The target is the PsbP protein from Weeksellaceae.

Target sequence: MKKLIRSILLLLLFSFTFYHAQVPRFVKYNVADSGTSLYLPGEPKWETSVSEDKSTIYTTEVNFNNVTYGALVVKLFNPADNIEPVLENYLQYLNMNFFQLTKTTDIGKGHTMEKYPDVKGILEYGENAEGESYTIKCWGNKSYLSVLYIRSKEEVNYNFQEMYFNGFRFP

Starting minibinder sequence: SRVQTILNLLEQATLMLDAEDDDLQQLIDVTARKFDFPPDATDEDKEEFKRIMFEIIAYLRANPKLKEALRDYFASQ

All structures and outcomes here come from computed models and their interface scores, with no experiment to confirm them.

What does D23F do to a binder aspartate that forms salt bridges with target K28 and R169 and a hydrogen bond with Y39? Predicted binding is far weaker than at the start. The ring lies against target Y39, M163, N166, G167 and R169, and the binder shifts. This packing probably cannot replace the charge pairing.

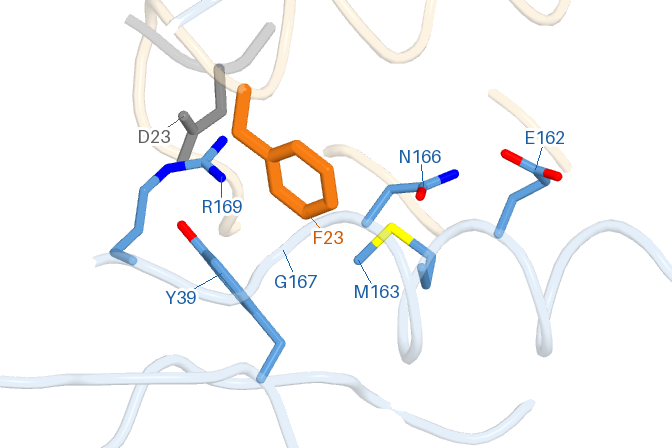
D23F near target Y39, M163 and R169, with the old side chain gray, the new one orange and target residues blue. The close-ups each come from a single predicted structure, whose polar contacts are dashed; the text follows the consensus of the predictions, so the two can differ.

What if the same aspartate keeps its charge in D23E/S76L, which also replaces a serine with no stable target contact? The pair is strongly disfavored by the calculation. Glutamate retains the bonds to target K28, Y39 and R169, and leucine finds no partner, so the contacts leave the loss unexplained.

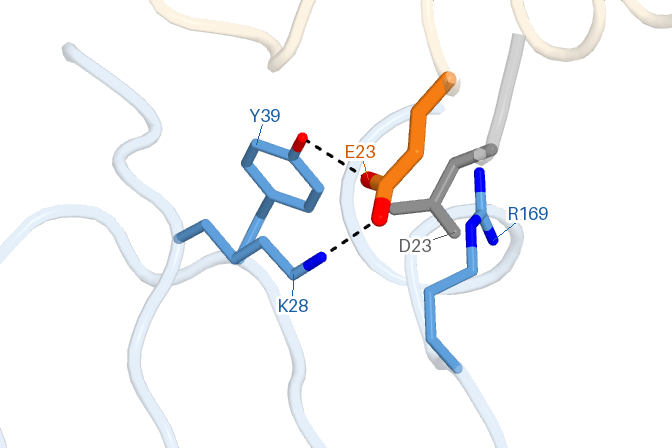
D23E beside target K28, Y39 and R169.

How does N8S/E20Q fare, given that the asparagine hydrogen-bonds to target N159 and the glutamate holds target K28 and Y39? It is far inferior by the score. The binder cannot be placed reliably, so losing the K28 salt bridge is only a possible cause.

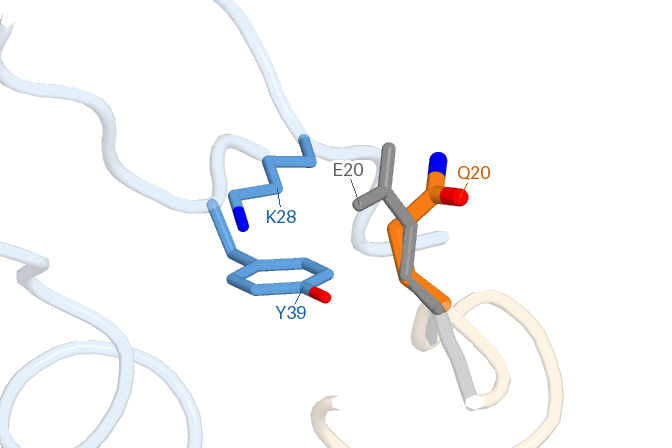
E20Q overlaid on the earlier pose, with target K28 and Y39.

What happens when E11D shortens the first-helix glutamate that hydrogen-bonds to target N157 and N159? The design is predicted to bind much more weakly. Aspartate only grazes N159, and binder N8 loses its bond there too. With the charge unchanged, reach appears to be what matters.

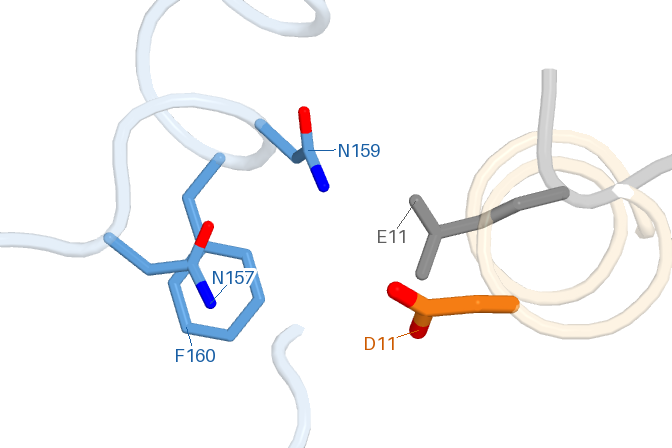
E11D with target N157, N159 and F160.

Does D22E/D72I matter, when neither aspartate has a consistent target partner? Predicted binding is stronger, and this becomes the current lead. Glutamate forms a salt bridge with target K28, while isoleucine rests against target F16 and Y19. Either the charge pair or the hydrophobic contact could be responsible.

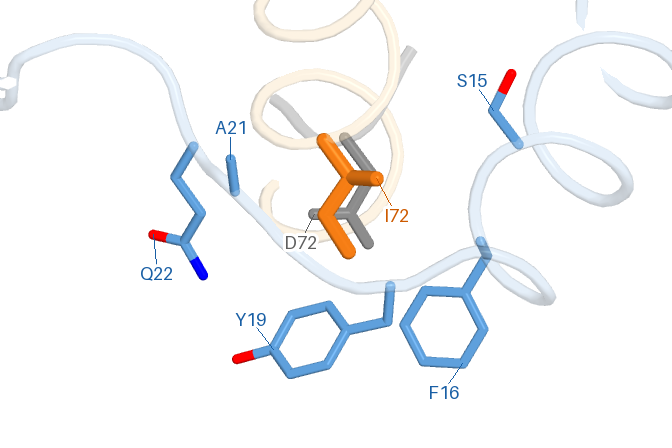
D72I near target F16, Y19 and Q22, with the old binder overlaid on the new pose.

What comes of E20N/K34H/I72Q/Y73F, whose old residues meet target K28 and Y39, Y158 and E162, F16 and Y19, and L12, respectively? By the score, it is far inferior to the current lead. Asparagine and histidine stay in contact but lack the salt bridges to K28 and E162, glutamine disengages, and phenylalanine only brushes the target. The missing charges may contribute, though no substitution is isolated.

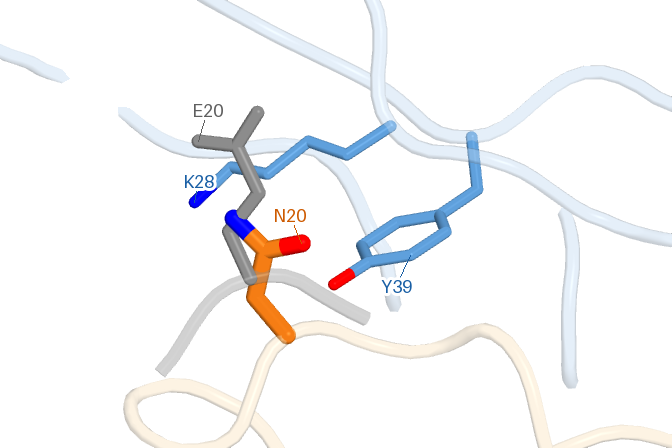
E20N beside target K28 and Y39.

What about L10K/L15M/E68Y/A75L? Binder L10 skims target I8, binder L15 nestles among target F26, F160 and M163, and the glutamate and alanine both meet target Q22. The calculation strongly disfavors this step and yields no trustworthy arrangement. Disturbing the leucine's hydrophobic fit is one possible explanation among several.

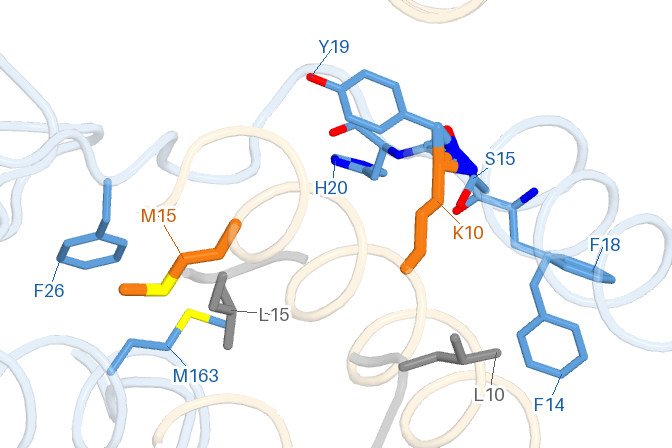
L15M and L10K, with target residues including F14, F18, F26 and M163.

How does L17E affect a binder loop position with no lasting target contact? The variant is predicted to bind more tightly and takes over as the current lead. The binder shifts, and glutamate lies along target R25 and V27, with a salt bridge to R25 and a backbone-to-backbone hydrogen bond to F26. An acid probably helps fasten the loop to this positively charged strand.

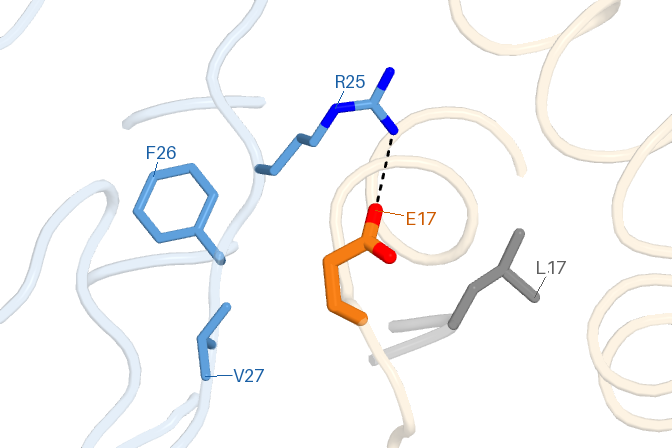
L17E with target R25, F26 and V27, the old binder overlaid on the new pose.

What does R71Y do, where arginine hydrogen-bonds to the backbone of target V23 but sits near the like charge of target R25? Predicted binding is much weaker. Tyrosine keeps that bond and touches target H20, V23 and R25. The cost may arise elsewhere, as the binder's second helix loses contacts with target K115, N166 and F168.

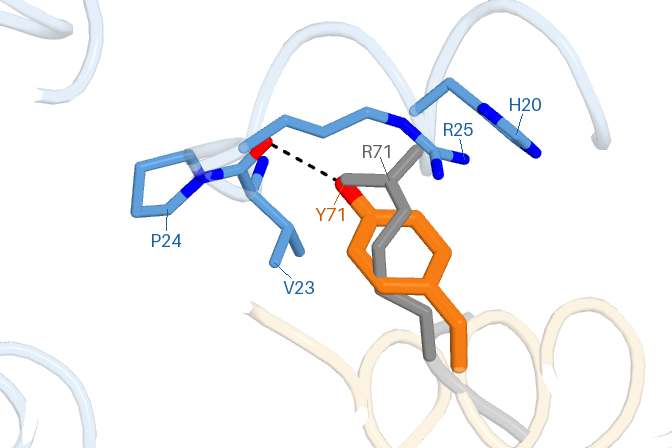
R71Y among target H20, V23 and R25.

What follows from Q25E/R33Q/A58S/I72D? Beforehand, glutamine grazes target K115, arginine hydrogen-bonds to target T112, alanine has no regular partner, and isoleucine leans on target F16, Y19 and H20. The combination is superior by the score, and all four substitutions carry forward. Binder E25 forms a salt bridge with K115, and binder Q33 bonds to the backbone of target T112 and E114, while serine and aspartate stay unengaged. The polar gains plausibly outweigh the lost isoleucine packing, but their shares are unknown.

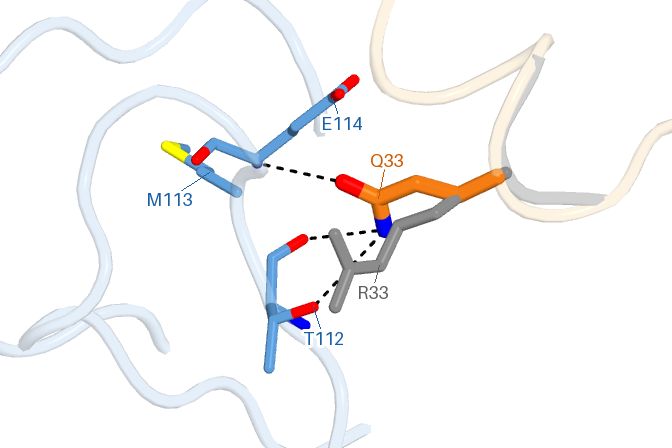
R33Q with target T112, M113 and E114, the old binder overlaid on the new pose.

How does E11N/Q12H fare, where both old residues hydrogen-bond to target N159 and the glutamate also reaches target N157? It is predicted to bind more weakly. Histidine preserves the glutamine's contacts, but asparagine touches N159 without either hydrogen bond. This again suggests a need for reach at binder position 11, although histidine may share the blame.

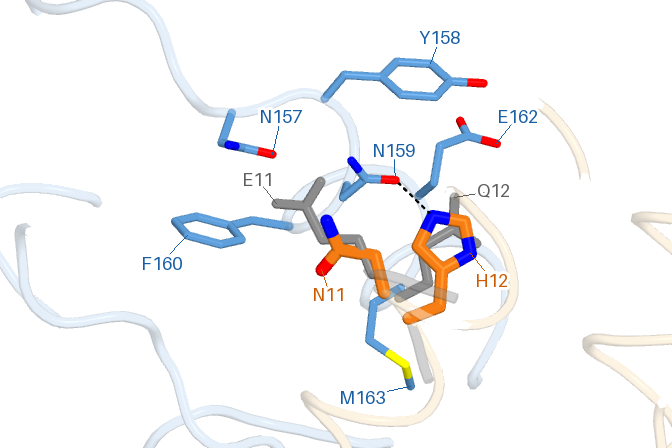
Q12H and E11N near target N157, N159 and E162.

What if E11V/Q12R/E20M/K34Y alters those same positions, along with the binder's salt bridges to target K28 and E162? The result is far inferior by the score. Valine and methionine offer only packing, arginine keeps the N159 bond but leaves target M163, and tyrosine bonds to target H111 instead. The combined loss of polar pairings is the likely cause.

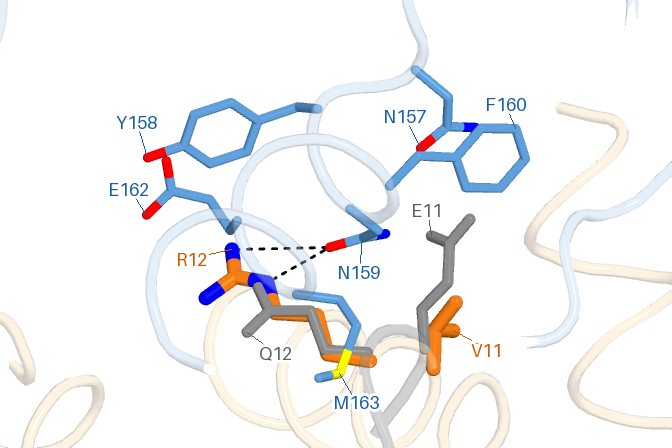
Q12R and E11V near target N157, N159, E162 and M163.

Where does E17Q/D23F/E55L/L66F take the design? Binder E17 pairs with target R25 and binder D23 with target K28 and R169, while the other two lack steady contacts. Predicted binding is far weaker, and no dependable pose emerges. Neutralizing both interface acids is a plausible reason, consistent with D23F alone.

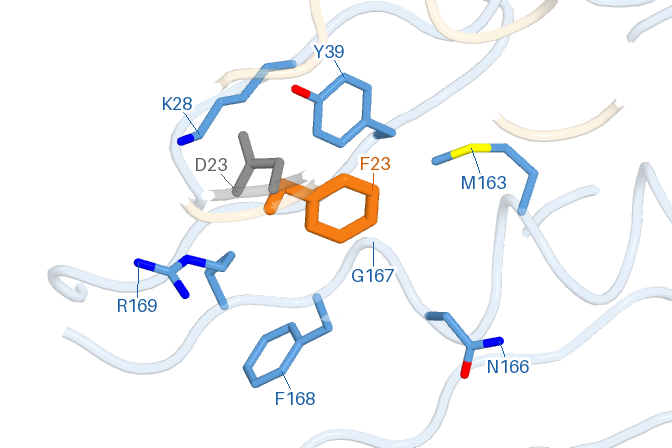
D23F overlaid on the earlier pose, with target K28, Y39 and R169.

What is the effect of E20V/E25R/L60P/R71E? The glutamates pair with target K28 and K115, leucine has no stable partner, and arginine lies against target V23 and R25. This step is heavily disfavored by the calculation. Binder E71 gains a salt bridge to target R25, but both original glutamate bridges disappear. Those losses, perhaps with proline straining the third helix, seem to dominate.

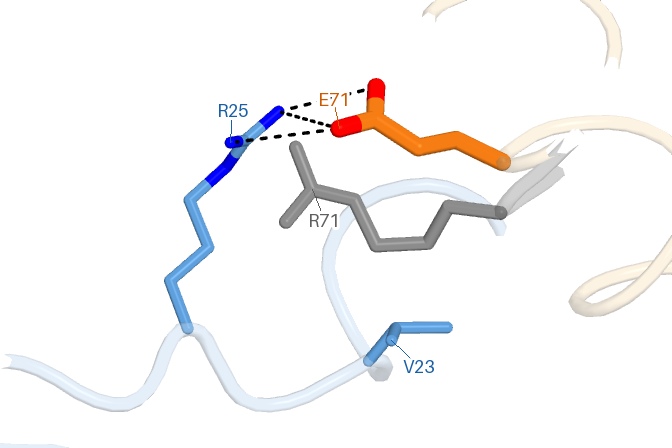
R71E beside target V23 and R25.

How does the design respond to L15P/K50R, when leucine sits against target F26, F160 and M163 and lysine pairs with target E114? It is predicted to bind far more weakly. Proline keeps the backbone bond to F26 but loses M163, and arginine scarcely reaches E114. Reduced hydrophobic packing, helix distortion or the missing salt bridge could each contribute.

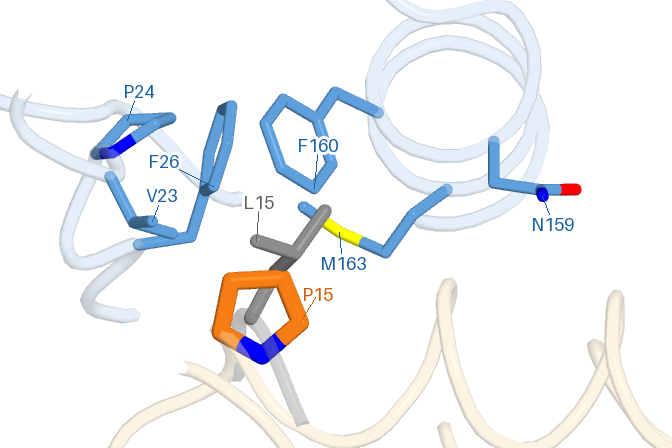
L15P among target F26, F160 and M163.

What does D29N/L66P bring, given that aspartate pairs with target K115 near the like-charged E114, and leucine has no persistent target contact? It is far inferior by the score. Asparagine makes only glancing contact and proline no steady one, while the binder shifts and its E17 loses packing against target R25 and F26. Proline may disrupt the fourth helix, but this cannot be separated from the lost charge pair.

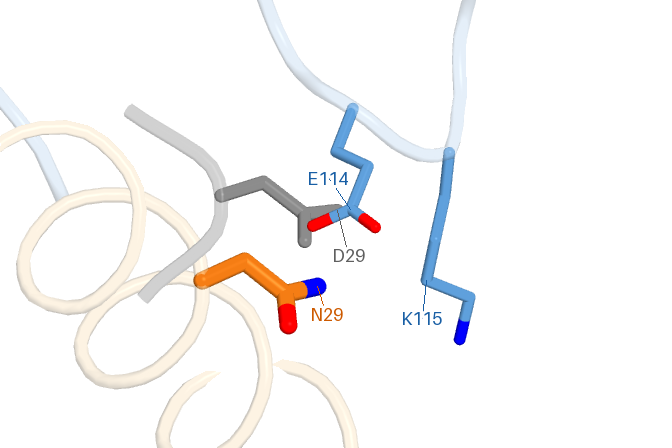
D29N beside target E114 and K115.

The best design overall carries L17E/D22E/Q25E/R33Q/A58S/D72D at the positions changed along the way, meaning five substitutions remain while position 72 has returned to its original aspartate. Its interface is confidently modelled, and its predicted binding is far stronger than at the start.

Final sequence: SRVQTILNLLEQATLMEDAEDEDLEQLIDVTAQKFDFPPDATDEDKEEFKRIMFEIISYLRANPKLKEALRDYFASQ

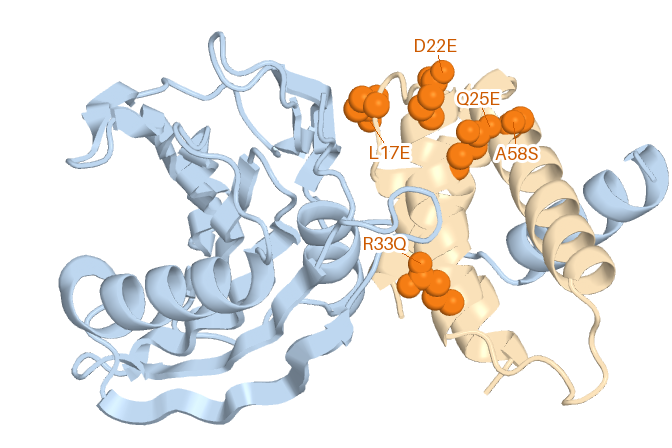
The final complex, with the target pale blue, the binder pale orange and side chains that differ from the start as orange spheres.

The predictions favor a hydrophobic anchor surrounded by well-placed charges. Binder L15 supplies the anchor against target F26, F160 and M163. Acids face the target's basic residues: binder E17 meets target R25, binder E20 and D23 meet target K28, and binder E25 and D29 meet target K115. Binder D23 also holds target Y39 and R169. Among these acids, E17 and D23 have the clearest support, from single substitutions.

On the first helix, the calculation favors glutamate at binder position 11, long enough to hydrogen-bond to target N157 and N159, with the amides of binder N8 and Q12 alongside. The favored design also sets binder K34 and K50 against target E162 and E114, and binder Q26 and Q33 against the target backbone.

The predictions argue against shortening binder E11 or placing the tested aromatic residues at binder positions 23 and 71. Removing paired charges and putting proline into helices also look unfavorable, though that evidence comes mostly from combined substitutions.